# Replacements in a minibinder against a sliding clamp protein

The target is a sliding clamp C-terminal domain-containing protein.

Target sequence: MKVSERTTNLLKNYANINQSLEFRAGKVLRTVSPLNTILASVEIEEDFPQTFPIYELGRFLGTLDLFNNPELDFTDNGVSITDDNHEATYRYCGSSSMFQTPPEKDITFPDAEINFELSQDQFRKTINAANTLGLPEVIVEGNGSDIQLVVSDTGNVSSDIFSTKVGATDKTFRMIFKTENLNKIMEGAYNVSLSSKRISHFTRRGDSLQYWIALEQNSTYEE

Starting binder sequence: SRQEEFRRAAVRYFEQLREAQTAEEAAQTFYLLLRDAERAGIDEEVKETIREARRQIKAKPDLPGSALQERVALLVAQIETLLND

Structure prediction before any mutation:
């Protein structure tokens, strides 16, 4: 089989979430961070013929990048990678029990209290601001009128330097992300849902890419 | 029914888990949740998910309470999703 550029880019993103990946037979890629604070799921066009574990996903992708449009053949012990002039075998690791693997079922929470759209420009600018200023947190803040996305350090004197309006609400809340977790999701426009149970769901507009991200324990939601 | 009673008890366990301050407290609460699931005849997929959640918590006993509560939020959400199927 061949792997598209779209699928390669998704796998590069997954490598930032977990260095290891269990590929499942079929058309769905899932991963989970080692501490189970980020889950990801996406549907792809490729149909993987079998389930197999890769311990160093970045190294596997780097091996694929040495080839020109390679053909992949999945054996019991590894992947045979070939193009017109080159050949390699990349061996699976011994077992997926060596690393964290995700559940097969996507998380659902139909009664999320906070819902908004996040444009690609808003998301990119927010993450860029957080990284440039070295600020560890991004807050989804409701003030009874607006939903704002605020870059901050809650452990220091107020440093709310960047904010952008993402929606409207009649509720009061401060739902807190670690910047490091938001750095691990692909750029794009998203539909975003947050629950007072400190969980969030990001669905990328225009495709099936989804993330679930835990919020910090000091998050608050007022009825 | 036994399953309805379990689902009501599970809500209380989930609230306790979201506020757990130590891995020991969370692991004990997952144990009790699993015990009650077994007694109620809950699906094996749900029970295995609870068992796995407990194992993950026990593998990292020294996580600070804030990091623990982030892990627990997604673990509980996974279990709730299966129970509501």
């Amino acid at each position: 089989m061949k792997v598209s550029e779209r699928t390669t880019n998704l796998l590069k993103n997954y490598a930032n979430i977990n260095q290891s990946l269990e590929f499942r037979a079929g058309k769905v890629l899932r991963t989970v961070s080692p501490l189970n604070t980020i889950l990801a799921s996406v549907e792809i066009e490729e149909d993987f013929p079998q389930t197999f574990p890769i311990y160093e996903l970045g190294r596997f992708l780097g091996t694929l990048d040495l080839f020109n449009n390679p053909e992949l053949d999945f054996t019991d012990n590894g992947v045979s990678i070939t193009d017109d002039n080159h050949e390699a075998t990349y061996r699976y690791c011994g077992s997926s029990s060596m690393f964290q693997t995700p559940p097969e079922k996507d998380i659902t929470f139909p009664d999320a209290e906070i819902n908004f759209e996040l444009s690609q420009d808003q998301f990119r600018k927010t993450i860029n601001a957080a990284n440039t200023l070295g600020l560890p947190e991004v807050i989804v803040e409701g003030n009874g009128s607006d939903i704002q996305l605020v870059v901050s350090d809650t452990g220091n004197v107020s440093s709310d330097i960047f904010s952008t309006k993402v929606g409207a609400t009649d509720k009061t809340f401060r739902m807190i992300f670690k910047t490091e977790n938001l750095n691990k999701i692909m750029e794009g426009a998203y539909n975003v849902s947050l629950s007072s149970k400190r969980i969030s769901h990001f669905t990328r507009r225009g495709d099936s890419l989804q993330y679930w991200i835990a919020l910090e324990q000091n998050s608050t939601y007022e009825e | 029914s036994r399953q309805e009673e379990f689902r009501r008890a599970a809500v209380r366990y989930f609230e306790q888990l979201r506020e757990a301050q130590t891995a020991e407290e969370a692991a004990q609460t997952f144990y009790l949740l699993l015990r009650d699931a077994e007694r109620a005849g809950i699906d094996e997929e749900v029970k295995e998910t609870i068992r796995e959640a407990r194992r993950q918590i026990k593998a990292k006993p020294d996580l600070p309470g804030s990091a623990l509560q982030e892990r627990v939020a997604l673990l509980v959400a996974q279990i709730e999703t299966l129970l509501n199927d």

All structures and binding outcomes here are predictions from modeled complexes, not measurements.

## Trial 1: R to I at position 18

The starting design is the first reference for comparison. Its R18, in helix 1, rests against the target's like-charged K197 and makes a backbone hydrogen bond with target R198. In the I18 variant, predicted binding is weaker than in the reference.

Isoleucine keeps both contacts and removes the charge clash, so the contacts do not explain the loss. Its branch near the backbone may suit the helix poorly.

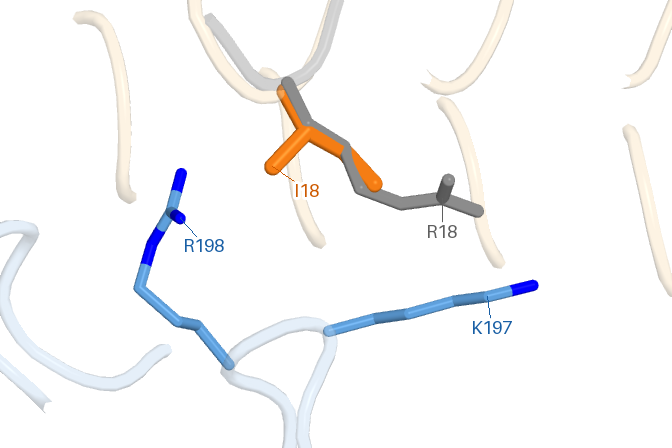
R to I at position 18 beside K197 and R198, with the old side chain gray, the new one orange and target residues blue. Throughout, dashed lines are the polar contacts of just the one model drawn; the text follows the consensus of the predictions, so the two can differ.

## Trial 2: T to I at position 81

Binder T81, in helix 4, touches target K105, I107 and T108 and hydrogen bonds to the T108 backbone. With isoleucine here, the design is predicted to be a looser binder than the reference.

I81 touches only I107, and binder A77 loses target I199. Threonine's small, neutral, polar side chain probably fits this loop better than a purely hydrophobic one.

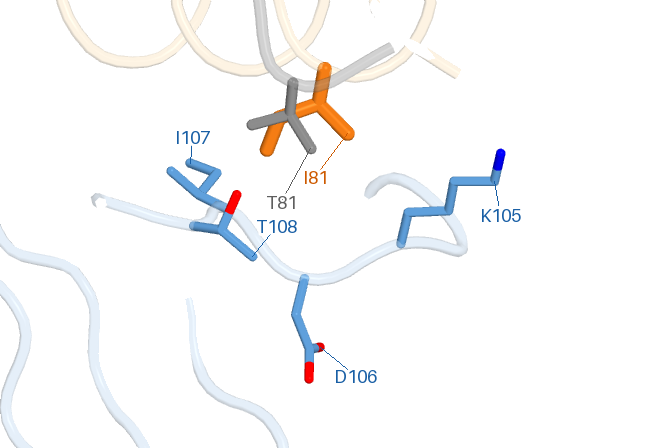
T to I at position 81, with target K105, D106, I107 and T108.

## Trial 3: E to L at position 70

Binder E70, in helix 4, forms a salt bridge with target K178 and lies against A214 and the like-charged E216. Modeling leucine here appears to impair binding severely.

The binder adopts a different pose, with L70 among target T37, I38, I199, W212, I213 and A214. These largely hydrophobic contacts apparently cannot make up for the salt bridge, which may fix the helix in place.

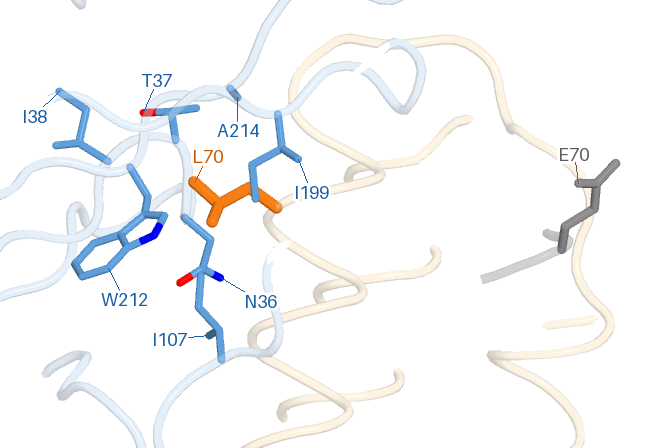
E to L at position 70, with the old binder laid onto the new pose near target T37, I38, I199, W212 and A214.

## Trial 4: A to V at position 77

Binder A77, in helix 4, sits against target I107 and I199. Under the replacement with valine, predicted binding is essentially unaffected, and the reference stays.

V77 keeps both partners, while binder L74 loses target A214 and binder L82 loses target K105. The site seems to accept a little extra bulk without rewarding it.

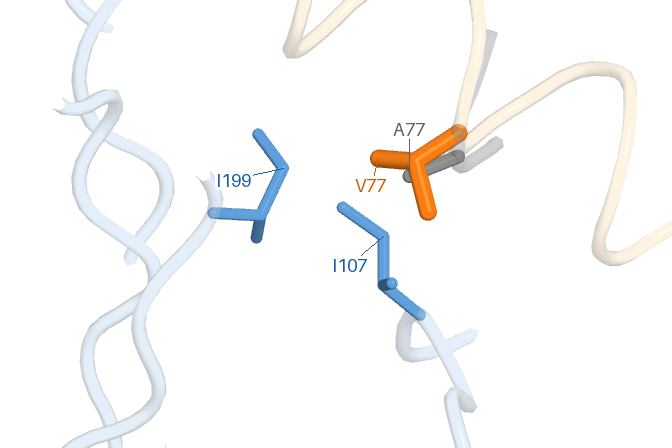
A to V at position 77, with target I107 and I199.

## Trial 5: E to Q at position 80

Binder E80, in helix 4, forms a salt bridge with target K197. In the Q80 variant, the modeled association is far weaker than in the reference.

The variant cannot be placed reliably on the target, so its contacts are unknown. Glutamine has nearly glutamate's shape but no charge, which suggests that the charge is what matters.

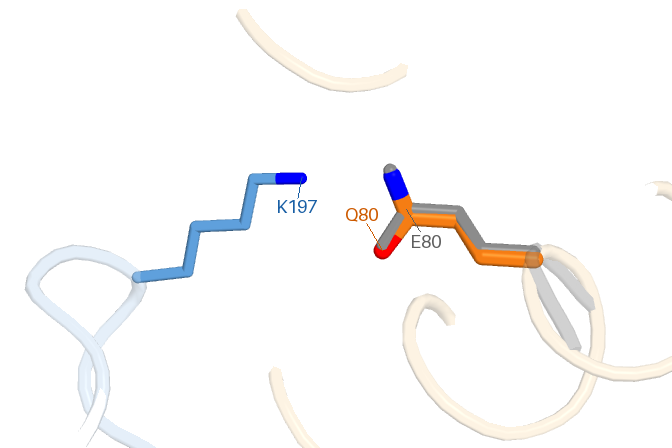
E to Q at position 80, with the variant laid onto the earlier pose beside target K197.

## Trial 6: R to L at position 18

Binder R18 lies along target K197 and has a backbone hydrogen bond with R198. The leucine version is predicted to be about as tight a binder as the reference, which stays.

L18 preserves both interactions, so arginine's charge seems dispensable. Isoleucine keeps the same contacts yet fares worse, pointing to side-chain shape or leucine's greater preference for helices.

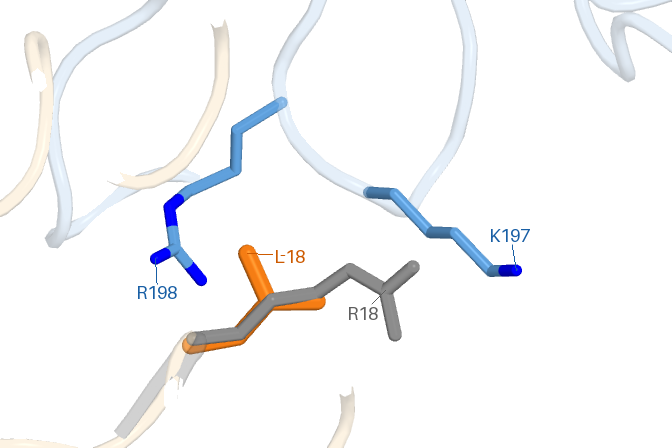
R to L at position 18, with target K197 and R198.

## Trial 7: L to N at position 75

Binder L75, in helix 4, leans on target N36. Asparagine, modeled in its place, appears to leave binding about the same, and the reference stays.

N75 hydrogen bonds to N36, and binder A73 gains contact with target R198 and I199. The short amide may compensate for the packing that leucine supplies.

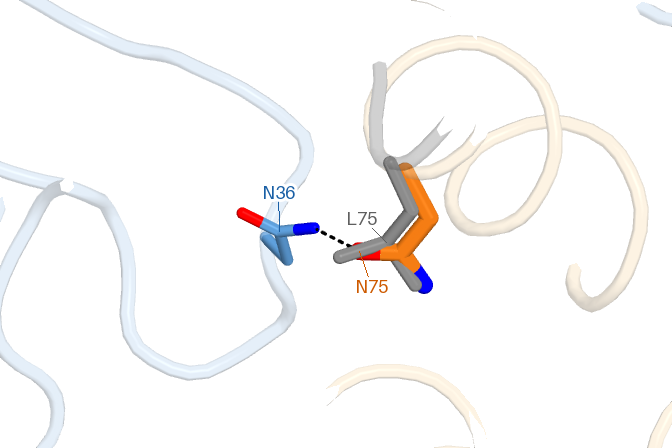
L to N at position 75, with target N36.

## Trial 8: Q to F at position 56

Binder Q56, in helix 3, touches and hydrogen bonds to target Q100. Under the replacement with phenylalanine, predicted binding is better, and this variant becomes the reference.

F56 gives up the hydrogen bond but spreads across target L35, N36 and Q100. Binder E70 also gains contact with target T37 and a hydrogen bond to N181, and no longer lies close to E216. The broad ring probably covers the target's loops better and may help seat helix 4.

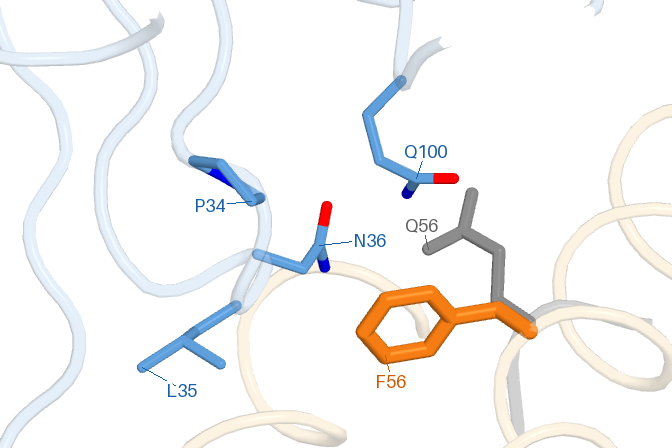
Q to F at position 56, with target P34, L35, N36 and Q100.

## Trial 9: L to D at position 82

Binder L82, late in helix 4, rests against target K105. In the D82 variant, predicted binding is far weaker than in the reference, which retains F56.

No dependable pose emerges. Although aspartate could in principle pair with lysine, it removes hydrophobic surface and favors helices less, and either effect could be responsible.

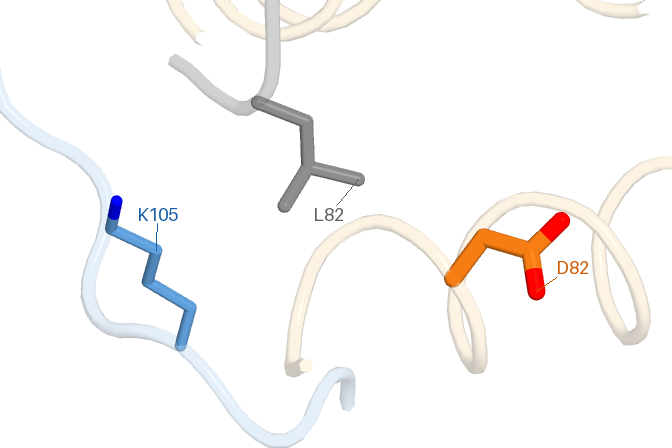
L to D at position 82, with the variant laid onto the earlier pose beside target K105.

## Trial 10: E to R at position 52

Binder E52, in helix 3, has no consistent contact with the target. With arginine here, the design is predicted to be a tighter binder than the reference. R52 is carried forward alongside F56.

R52 hydrogen bonds to both the side chain and the backbone of target T101, and binder Q69 regains a hydrogen bond to target R198. Arginine's length and hydrogen bond donors likely let it engage a loop that glutamate cannot.

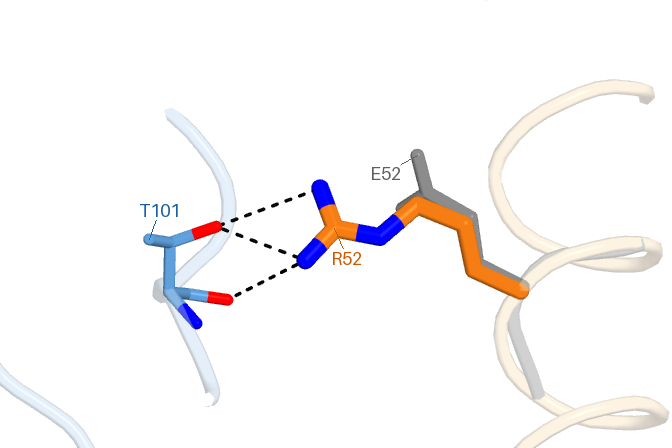
E to R at position 52, with target T101.

## Trial 11: L to Q at position 75

Binder L75 contacts target N36. Modeling glutamine here appears to impair binding greatly.

Q75 still touches N36, but without the hydrogen bond asparagine makes. Binder Q28 and Y31 engage target Q100, while binder R18 loses target K197 and R198. Since asparagine is tolerated in the earlier background, polarity alone is an unlikely cause, and the longer amide may instead disturb how the binder sits.

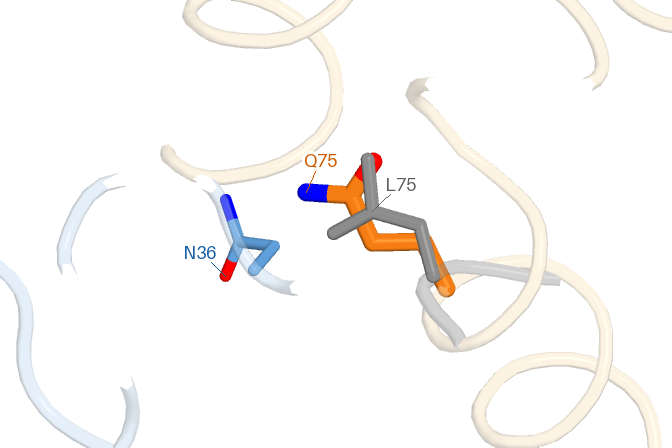
L to Q at position 75, with target N36.

## Trial 12: E to P at position 70

Binder E70 now touches target T37, pairs with K178 and hydrogen bonds to N181. Under the replacement with proline, predicted binding is much worse.

The pose shifts, P70 only grazes target N36, A214, L215 and Q217, and binder R18 loses its contacts. Proline may distort the helix, but leucine also displaces the binder, so losing the acidic group is the likely shared cause.

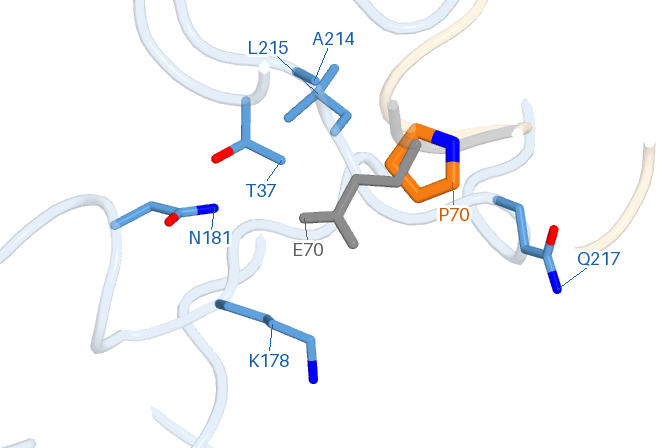
E to P at position 70, with target T37, K178, N181, A214, L215 and Q217.

## Trial 13: A to L at position 77

Binder A77 faces target I107 and I199. In the L77 variant, the computed association is weaker than in the reference.

Leucine keeps both and reaches target F109, but binder E70 loses its hydrogen bond to target N181 and binder L74 loses target I107. A space that accommodates valine may be too tight for leucine, pushing neighbors off their partners.

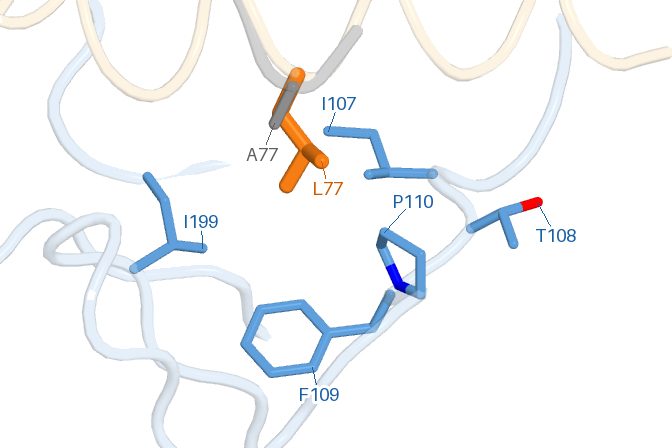
A to L at position 77, with target I107, F109 and I199.

## Trial 14: D to L at position 85

Binder D85, the last residue of the chain, forms a salt bridge with target K105. The leucine version is predicted to bind about as tightly as the reference, which stays.

L85 finds no lasting partner on the target. A salt bridge at an exposed, probably mobile chain end seems to contribute little.

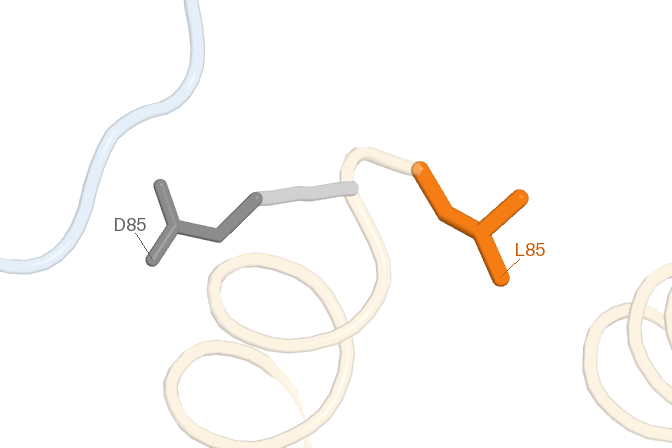
D to L at position 85, with the old binder laid onto the new pose and no target residue near enough to draw.

## Trial 15: Q to W at position 78

Binder Q78, in helix 4, lies against target L39, P103 and I107. Tryptophan, modeled here, appears to leave binding largely unaffected, and the reference stays.

W78 keeps P103 and I107 but loses L39. Elsewhere, binder Q21 gains a hydrogen bond to target Q217, while binder E19 loses its salt bridge with target R198. There seems to be room for the ring but no net benefit.

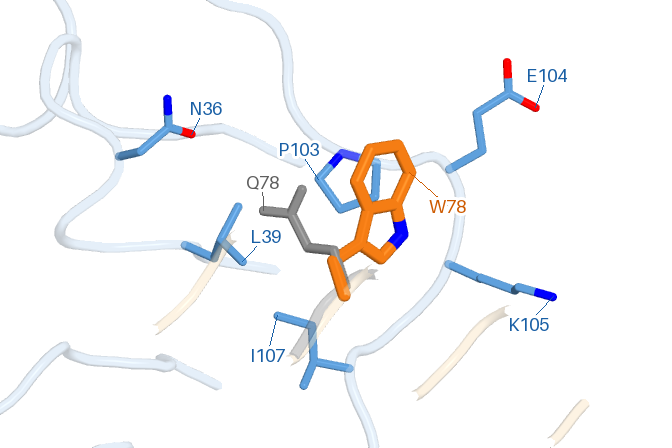
Q to W at position 78, with target L39, P103 and I107.

## Trial 16: Q to L at position 78

The same binder glutamine, touching target L39, P103 and I107, is replaced with leucine. Predicted binding is about unchanged, and the reference stays.

Like tryptophan, L78 retains P103 and I107, and the salt bridge from binder E19 disappears. Covering these two target residues may be enough, whichever side chain does it.

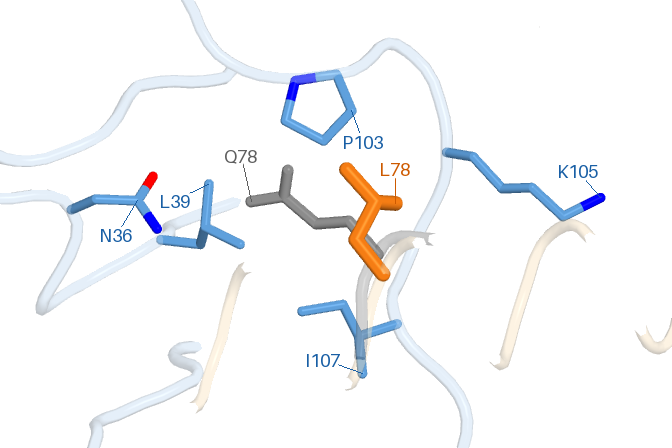
Q to L at position 78, with target L39, P103 and I107.

## Trial 17: T to D at position 81

Binder T81 touches target I107 and hydrogen bonds to the T108 backbone. In the D81 variant, predicted binding is far weaker than in the reference.

Aspartate keeps both interactions and adds a hydrogen bond to the T108 side chain, so its own contacts do not explain the drop. Binder Q69, L74 and D85 lose interactions with target R198, I107 and K105, respectively. A charge beside hydrophobic I107 may be costly; with the isoleucine result, this suggests a need for neutral polarity.

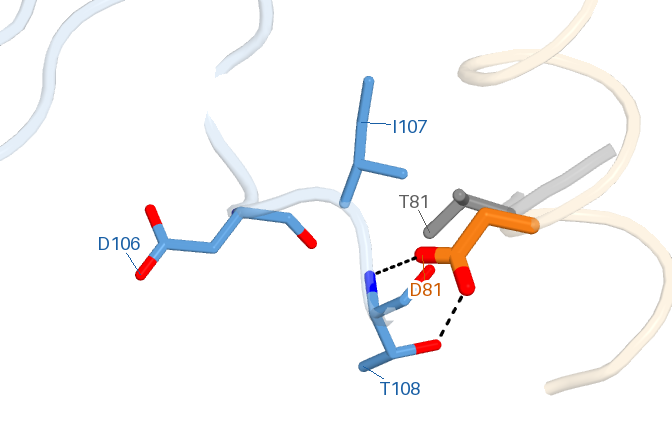
T to D at position 81, with target D106, I107 and T108.

## Trial 18: A to D at position 73

Binder A73, in helix 4, only brushes target K197, R198, I199 and A214. With aspartate here, the design is predicted to be a looser binder than the reference.

D73 forms a salt bridge with target R198, but binder E19 loses its own bridge to that residue. Binder E70 loses target T37 and N181 and comes near E216. The new charge pair seems to displace existing interactions rather than add to them.

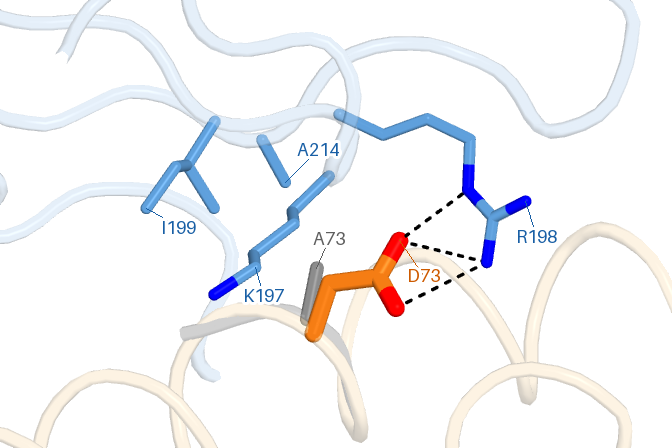
A to D at position 73, with target K197, R198, I199 and A214.

## The final design

The best design carries Q to F at position 56 and E to R at position 52. Its interface is modeled with confidence, and it is predicted to bind far better than the starting design.

Final binder sequence: SRQEEFRRAAVRYFEQLREAQTAEEAAQTFYLLLRDAERAGIDEEVKETIRRARRFIKAKPDLPGSALQERVALLVAQIETLLND

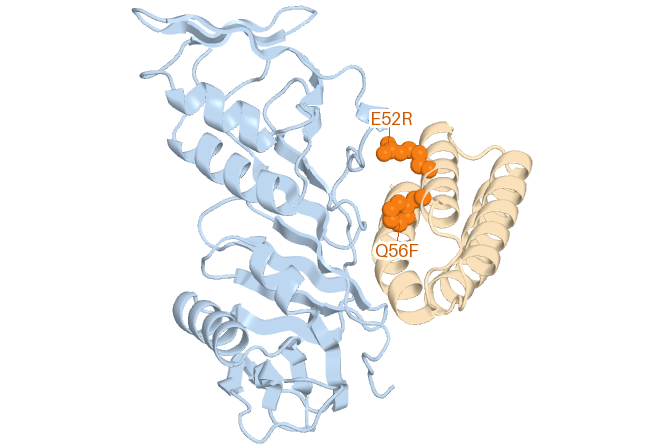
The whole final complex, with the target pale blue, the binder pale orange and the side chains that differ from the start as orange spheres.

## What the target wants from a binder

The predictions favor keeping helix 4 as the core of the interface. Binder L74, itself untested, sits among target T37, I38, L39, I107, I199 and W212. Around it, the models favor glutamate at 70 for target K178 and N181, glutamate at 80 for K197, threonine at 81 for the I107 and T108 loop, and leucine at 82 against K105. Positions 73 and 77 appear best kept small and uncharged.

The predicted gains come from helix 3, with an aromatic ring at 56 covering target L35, N36 and Q100, and arginine at 52 reaching T101. Binder positions 78 and 85 look permissive, while 18 tolerates leucine and 75 tolerates asparagine.

The predictions argue against removing the acids at 70 and 80, adding aspartate at 73, 81 or 82, and placing isoleucine at 18 or 81, glutamine at 75 or leucine at 77. A new contact offers little in these models when it unsettles those already in place.